A binder at this site on the bacterial release factor glutamine methyltransferase has two kinds of chemistry to satisfy. The target's helices and loops expose aromatic and aliphatic side chains, interspersed with arginine, lysine and glutamate. The problem is to cover the nonpolar surface while leaving each charge with either water or a partner.

The target sequence is: MKGMNEAELLFTEVLGYGRVGLYQNRHLLLDEAQSSLIASVLKRRVRGEPLPYILGKTEFMGLHFIVNRCVLIPRPETEILIETALKYVTKSPNHQITRLNILDLGTGSGCIAVSLAKFLPNTTITATDISEEAIEIARQNALINNVEINFLCSDLFNNLKLRTSRFGLIVSNPPYVRRQDLNSLQPEISYEPGIALDGGQDGMDFYRRIIRDVPDHLEEKGFLIIEIGYAQSGPIRKLFEKSGFLEIIDIVKDYNNIDRVIVARKNLR

The starting design, an 83-residue minibinder that meets the target with two helices, is: MTLEERLEDLQFSLFNYQFLYRVVRRLYRLTQRRLAEARGAGDEARARANEKNLRELPQVLPWLARKVRDNERAIREVRRAMQ

Predicted complex (target, then binder):
Amino acid sequence: MKGMNEAELLFTEVLGYGRVGLYQNRHLLLDEAQSSLIASVLKRRVRGEPLPYILGKTEFMGLHFIVNRCVLIPRPETEILIETALKYVTKSPNHQITRLNILDLGTGSGCIAVSLAKFLPNTTITATDISEEAIEIARQNALINNVEINFLCSDLFNNLKLRTSRFGLIVSNPPYVRRQDLNSLQPEISYEPGIALDGGQDGMDFYRRIIRDVPDHLEEKGFLIIEIGYAQSGPIRKLFEKSGFLEIIDIVKDYNNIDRVIVARKNLR
Amino acid sequence: MTLEERLEDLQFSLFNYQFLYRVVRRLYRLTQRRLAEARGAGDEARARANEKNLRELPQVLPWLARKVRDNERAIREVRRAMQ
Repeated sequence: MKGMNEAELLFTEVLGYGRVGLYQNRHLLLDEAQSSLIASVLKRRVRGEPLPYILGKTEFMGLHFIVNRCVLIPRPETEILIETALKYVTKSPNHQITRLNILDLGTGSGCIAVSLAKFLPNTTITATDISEEAIEIARQNALINNVEINFLCSDLFNNLKLRTSRFGLIVSNPPYVRRQDLNSLQPEISYEPGIALDGGQDGMDFYRRIIRDVPDHLEEKGFLIIEIGYAQSGPIRKLFEKSGFLEIIDIVKDYNNIDRVIVARKNLR
Repeated sequence: MTLEERLEDLQFSLFNYQFLYRVVRRLYRLTQRRLAEARGAGDEARARANEKNLRELPQVLPWLARKVRDNERAIREVRRAMQ
């Protein structure tokens, strides 16, 4: 299903009609209750409220996720991060022999952590977010997708339970919007939590913190895989060079040919 | 996604927005009729409910019309790319 069709979602998710049945019944007449229901959804949509928040749910990696205004709505581009992680993990001989410890920094709805738990065997996943409300949503999403994830409220690595923890894979889609750009965002984005978007004055605050701290929390030859924003690959590459502890091994582009995901590995010595 | 798959999605989207436009237009006309009935009966609670809907529904119709036009434009663009 090409789930980007908003008009179709209004029929399938609000009214319960199947795609094929709707097309075959071109003369379908909605009763008054159905018409009033769809009209009420459309009134919210016209005001700019995103459809996933109106429905309370969205789809990501073929999985269903509960969402509300406490979490960022999973982006299609973030699926590239999952696909990249799957590719690099399944190529590693160590994954086939030992249980892989994964950390998801800034988990939001849990979409990255839950997806990795669904598609990677033999893993232990820890997911963190600074927002207790986000963690509650992510916990619900782990439950409905039948996966087990260790959730922890933390400002990145600033939690004593993480102090000595090491991971074979660390993933993140951190906030990366420049603070000055927050008030020029599309109206729909204004419904999303500011803490999920605000990357500081230059959009780089979280990248600086992650690249600084990740080497202490990666196992030998462990991977860091992060999503990046438009035109950020150059500045972020300089942060990795300054660190000296992490080597960029791949930069993956999105469907619009824009650098979107960076893969880095912990250096030997 | 192929251009053919994208065209099919846009055509389905267009069909759905045209259908929704007709649904909301019909609901608007029904609401007008019900307001007249409520006023004729002196039923002020029912009149107020229908008046609220009459103020809110007309904003939805231009939005849907815009979606129809946007889909029509996107279909033309995809068809040109397929030539």

All structures and binding outcomes here come from computation, and none has been measured. Each design is made from the best one so far, called the working design, and compared with it. Substitutions are always in the binder, and target residues are identified as such.

## Design 1: M1E, L20R, L57V, L64V

L20, on helix 1, rests against target F11. On helix 2, L57 grazes target A39 and K43, and L64 grazes target L42. M1 has no stable contact.

The set is predicted to be strongly deleterious and is discarded. No reliable bound structure emerges. A likely cause is the charge of arginine against a nonpolar ring, although the shorter valines may also contribute.

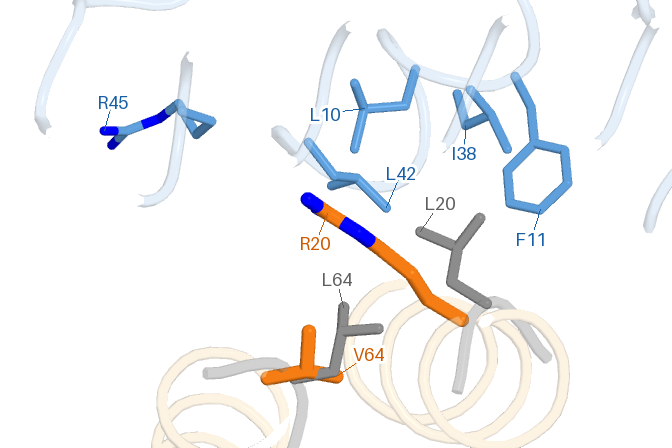
L20R and L64V laid onto the earlier pose near target F11, I38 and L42, with old side chains gray, new ones orange and target residues blue. Throughout, dashed lines are the polar contacts of just the one model drawn; a bond that most other predictions lack is treated as absent in the text.

## Design 2: S13N

S13, on helix 1, lies against target N5, and the substitution trades its hydroxyl for a larger amide.

Predicted affinity hardly moves, so the working design stands. N13 only brushes target N5, and several neighboring contacts disappear, including the hydrogen bond from Y17 to target E6. That bond appears dispensable.

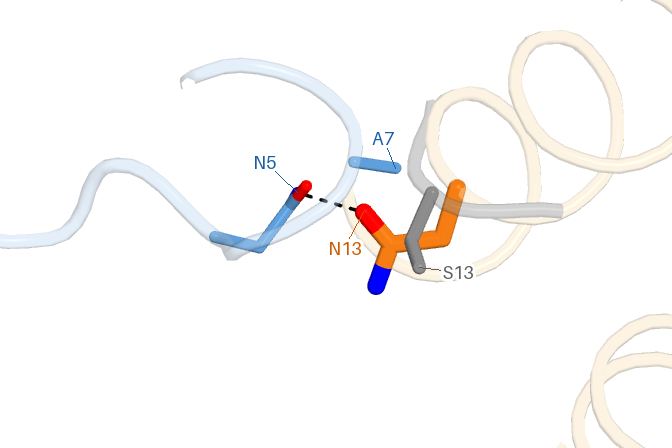
S13N beside target N5 and A7.

## Design 3: E56D, L57F

Both positions are on helix 2. E56 forms a salt bridge with target K43, while L57 just reaches target A39 and K43.

The pair is computed to be neutral and is not kept. D56 preserves the bridge, and F57 settles against target I38 and A39. Helix 1 gains some contacts and loses others, which may explain why the added packing brings no net benefit.

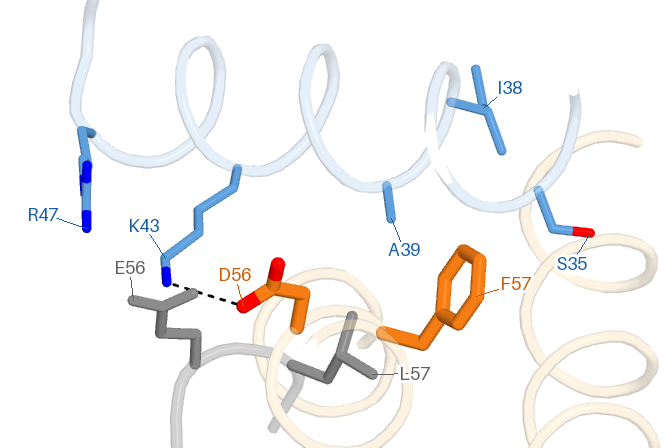
E56D and L57F with target I38, A39 and K43.

## Design 4: D9S, R34K

These residues make salt bridges near opposite ends of helix 1, D9 with target R19 and R34 with target E32.

Predicted affinity rises, and both substitutions enter the working design. K34 keeps its bridge, while S9 instead makes a backbone hydrogen bond to target N5. Elsewhere, L57 closes onto target K43, and K67 no longer sits near the like charge of target R45. Reduced repulsion could contribute, but neither substitution can be credited alone.

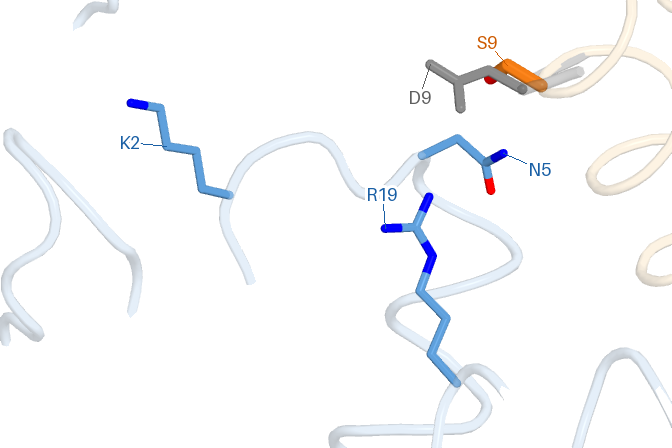
D9S near target K2, N5 and R19.

## Design 5: F15D, N16E, E56K, K67E

On helix 1, F15 contacts target R26 and N16 contacts target F11. On helix 2, E56 pairs with target K43, and K67 lightly touches target E6.

The combination is computed to be highly unfavorable, gives no trustworthy pose and is dropped. Plausibly, E16 puts a charge against an aromatic surface, D15 gives up nonpolar packing, and K56 turns attraction into repulsion. Their separate costs are unknown.

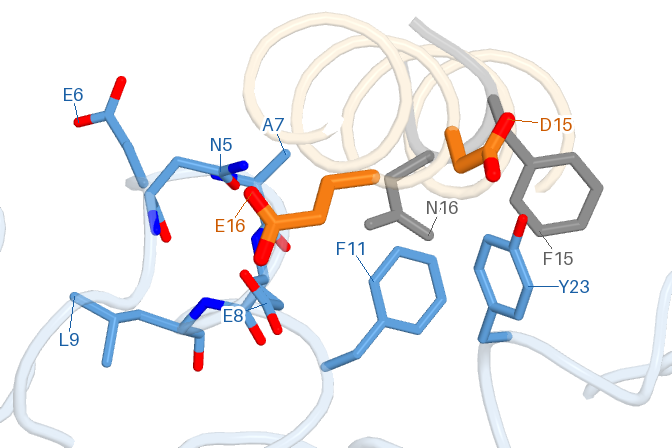
N16E and F15D laid onto the earlier pose near target A7, E8, F11 and Y23.

## Design 6: F19M

F19, midway along helix 1, sits against a hydrophobic cluster of target F11, L28 and L30.

This single substitution is predicted to be beneficial and is carried forward. M19 contacts target F11, L22 and L28. Its neighbors adjust, with S13, F15 and N16 gaining contacts and F12 losing some. Methionine is nonpolar but flexible, so it probably fits this cluster more easily than a rigid ring does.

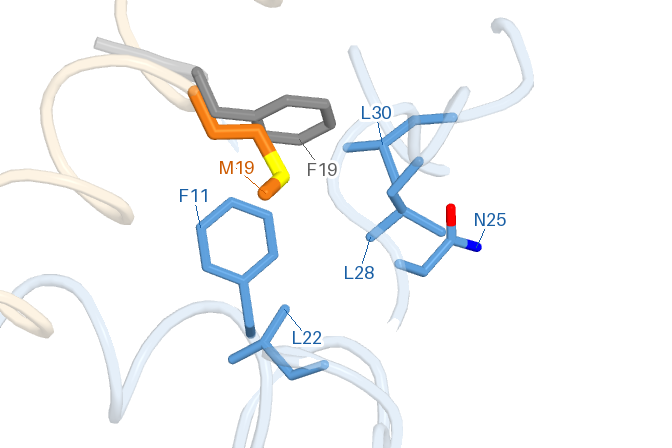
F19M among target F11, L22, L28 and L30.

## Design 7: S9D, N53E

S9 has no persistent contact in the current working design. N53, on helix 2, hydrogen-bonds to target K43.

Together the substitutions are expected to help, and both are retained. E53 now forms a salt bridge with target K43, the restored D9 skims target R19, and F12 regains target E8 and L22. Placing acids near basic side chains is a reasonable explanation, though the share due to each is unresolved.

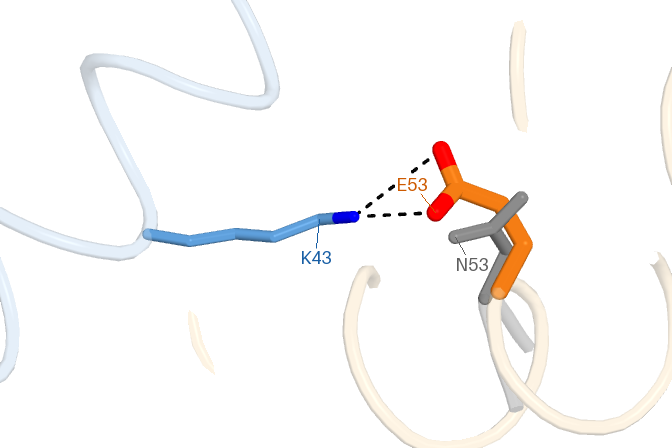
N53E beside target K43.

## Design 8: Y17V, V60Y

Y17, on helix 1, covers target A7. V60, on helix 2, nestles among target L42, K43 and V46.

Predicted affinity falls sharply, and the working design is unchanged. The binder cannot be placed with confidence. Tyrosine may be too large for the space that valine fills, and shrinking residue 17 may also uncover target A7.

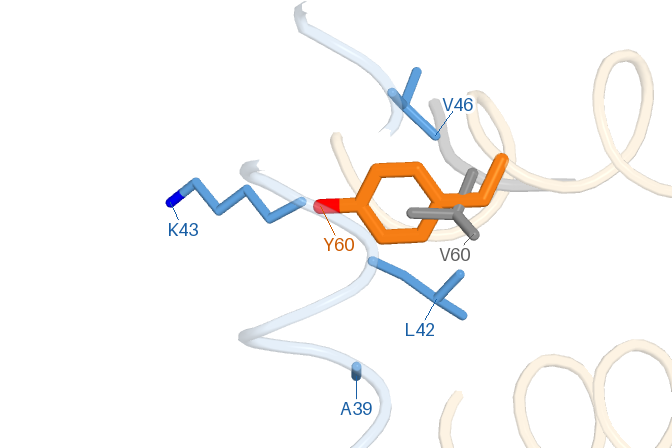
V60Y with target A39, L42, K43 and V46.

## Design 9: S13H, M19I, L30P, W63V

Along helix 1, S13 meets target N5, M19 meets target F11 and L28, and binder L30 meets target E32. On helix 2, W63 lies across target R45 and V46.

These substitutions are expected to hurt badly, and none is kept. H13 adds a hydrogen bond to target N5 and I19 keeps the same partners, but P30 nearly loses target E32 and V63 reaches only target V46. Likely liabilities are the missing tryptophan surface and the proline, which cannot donate a helical backbone hydrogen bond.

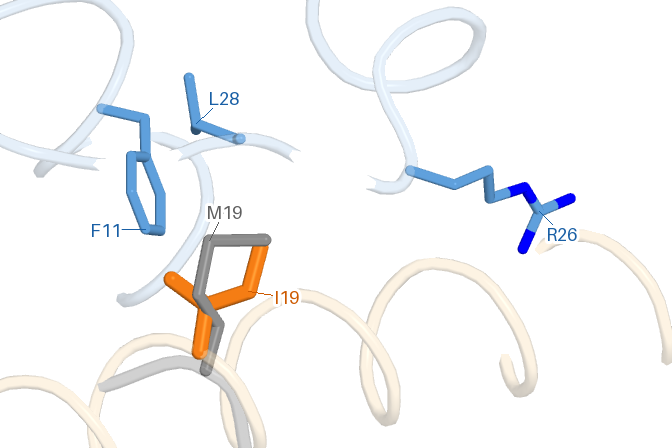
M19I near target F11, R26 and L28.

## Design 10: S13Y, L57H

S13 adjoins target N5, and L57 makes glancing contact with target A39 and K43.

The pair is predicted to be strongly deleterious and is set aside. Both new residues keep the same partners, while V60 loses target V46. The contacts do not explain so large an effect.

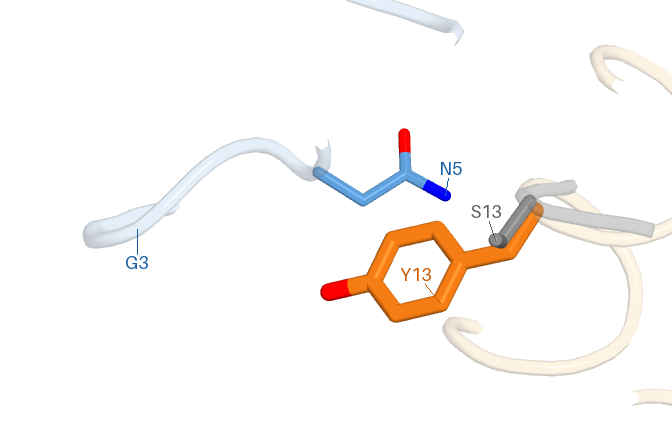
S13Y beside target G3 and N5.

## Design 11: S13N, F15M, P62A, D70E

S13 touches target N5, and F15 leans on target R26. P62 and D70, on helix 2, have no lasting target contact.

The result is computed to be favorable and becomes the working design. N13 brushes target M4 and N5, and M15 stays on target R26. That arginine also gains packing from M19 and a hydrogen bond from binder R22 to its backbone. Since S13N alone is neutral in design 2, the gain may come from a better fit around this target loop or from removing a helical proline. V60 again loses target V46, so that loss alone is unlikely to explain design 10.

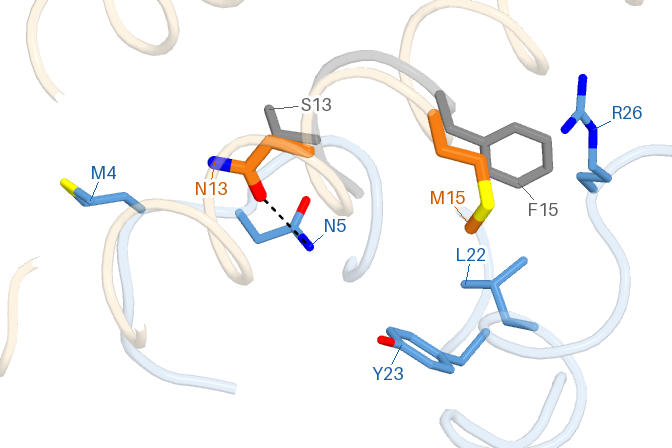
F15M and S13N with target M4, N5, Y23 and R26.

## Design 12: N16L, E37A, A47V, E53N

N16 lies against target A7 and F11, and E53 bridges to target K43. E37 on helix 1 and A47 on helix 2 have no regular partners.

The net effect is predicted to be neutral, and the set is not adopted. L16 extends its contacts to target E8 and L22, while N53 returns to a hydrogen bond with target K43. Better packing may offset a weaker charge interaction, or both effects may be small.

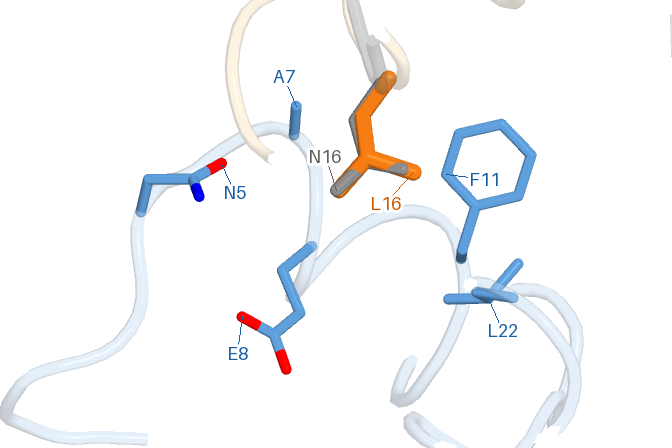
N16L among target A7, E8, F11 and L22.

## Design 13: Q32E

Binder Q32 sits on helix 1 without steadily touching the target.

Predicted affinity stays level, and glutamine remains. The glutamate also finds no partner, so its charge probably stays in solvent.

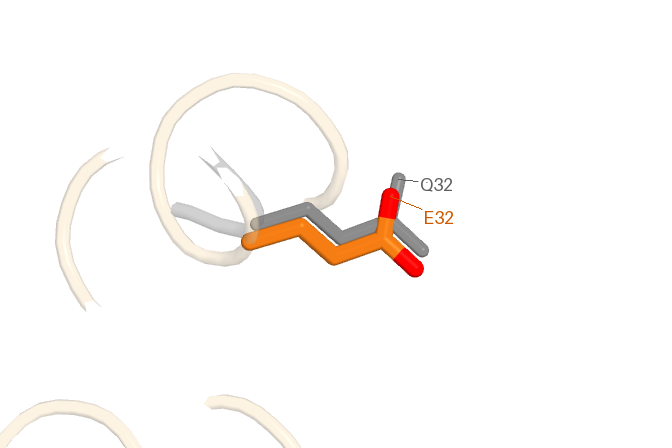
Q32E, with no target residue close enough to be drawn.

## Design 14: N13Q, L30H

N13 is in marginal contact with target M4 and N5, and binder L30 rests on target E32.

The pair is expected neither to help nor to hurt, and is left out. Q13 sits more fully against target N5, and H30 adds a hydrogen bond to target E32. An exposed hydrogen bond replaces bonds to water, which may be why it earns so little.

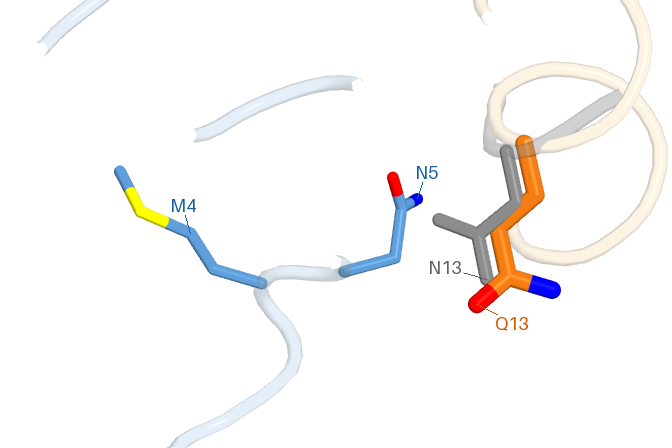
N13Q beside target M4 and N5.

## Design 15: L20W, V60M

Both substitutions enlarge a nonpolar side chain. L20 fits against target A7 and F11, and V60 against target L42 and K43.

Predicted affinity falls steeply, and neither is carried forward. With no dependable pose to inspect, crowding is only an inference. It agrees with designs 1 and 8, which also put larger residues at one or the other position.

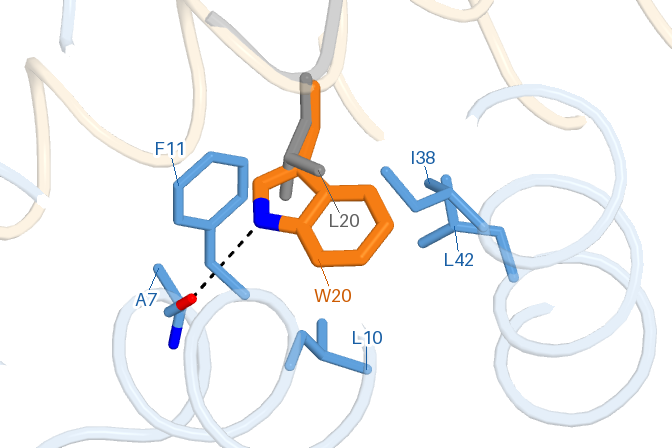
L20W with target A7, L10, F11, I38 and L42.

## Design 16: F12Y, K34R

On helix 1, F12 contacts target E8, L22 and Y23, and K34 pairs with target E32.

The change is computed to be neutral, leaving the working design as it is. Y12 retains only target Y23, to which N16 gains a hydrogen bond. R34 keeps the salt bridge, suggesting that either positive side chain serves.

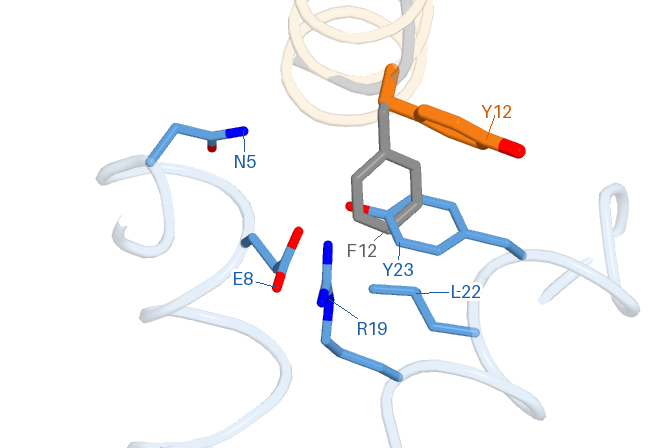
F12Y near target E8, R19, L22 and Y23.

## The final design and its interface

The best overall is design 11, whose predicted binding is far better than that of the starting design. It carries S13N, F15M, F19M, R34K, N53E, P62A and D70E, with position 9 back at its original aspartate.

Its sequence is: MTLEERLEDLQFNLMNYQMLYRVVRRLYRLTQRKLAEARGAGDEARARANEKELRELPQVLAWLARKVRENERAIREVRRAMQ

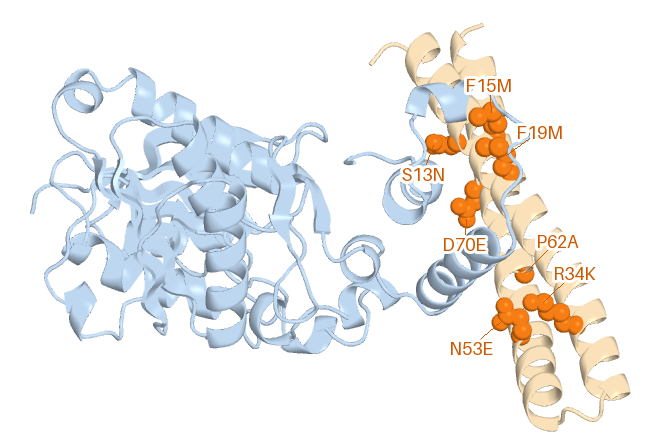
The whole final complex, with the target pale blue, the binder pale orange and side chains that differ from the start as orange spheres.

The predictions favor a mostly nonpolar face on helix 1 over target A7, F11, L22 and Y23, formed by binder F12, N16, Y17, M19 and L20. Flexible methionine at 19 has the clearest support, as the only single substitution predicted to be beneficial. Beside this face, binder M15 and R22 engage target R26. On helix 2, the favored arrangement has a compact valine at 60 against target L42 and K43, leucine at 64 on target L42, and a broad tryptophan at 63 over target R45 and V46.

Around this core, the predictions favor complementary charges: lysine or arginine at 34 for target E32, and acids at 53 and 56 for target K43, although asparagine at 53 is tolerated in one combination. Extra contacts at the edges do not reliably raise predicted affinity.

The features to avoid are inferred from combined substitutions, so each is a suspect rather than an established cause. The predictions disfavor designs with charges at 15, 16 or 20, a positive residue at 56, added bulk at 20 or 60, small replacements for Y17 or W63, tyrosine at 13 together with histidine at 57, or proline within the contact face of helix 1.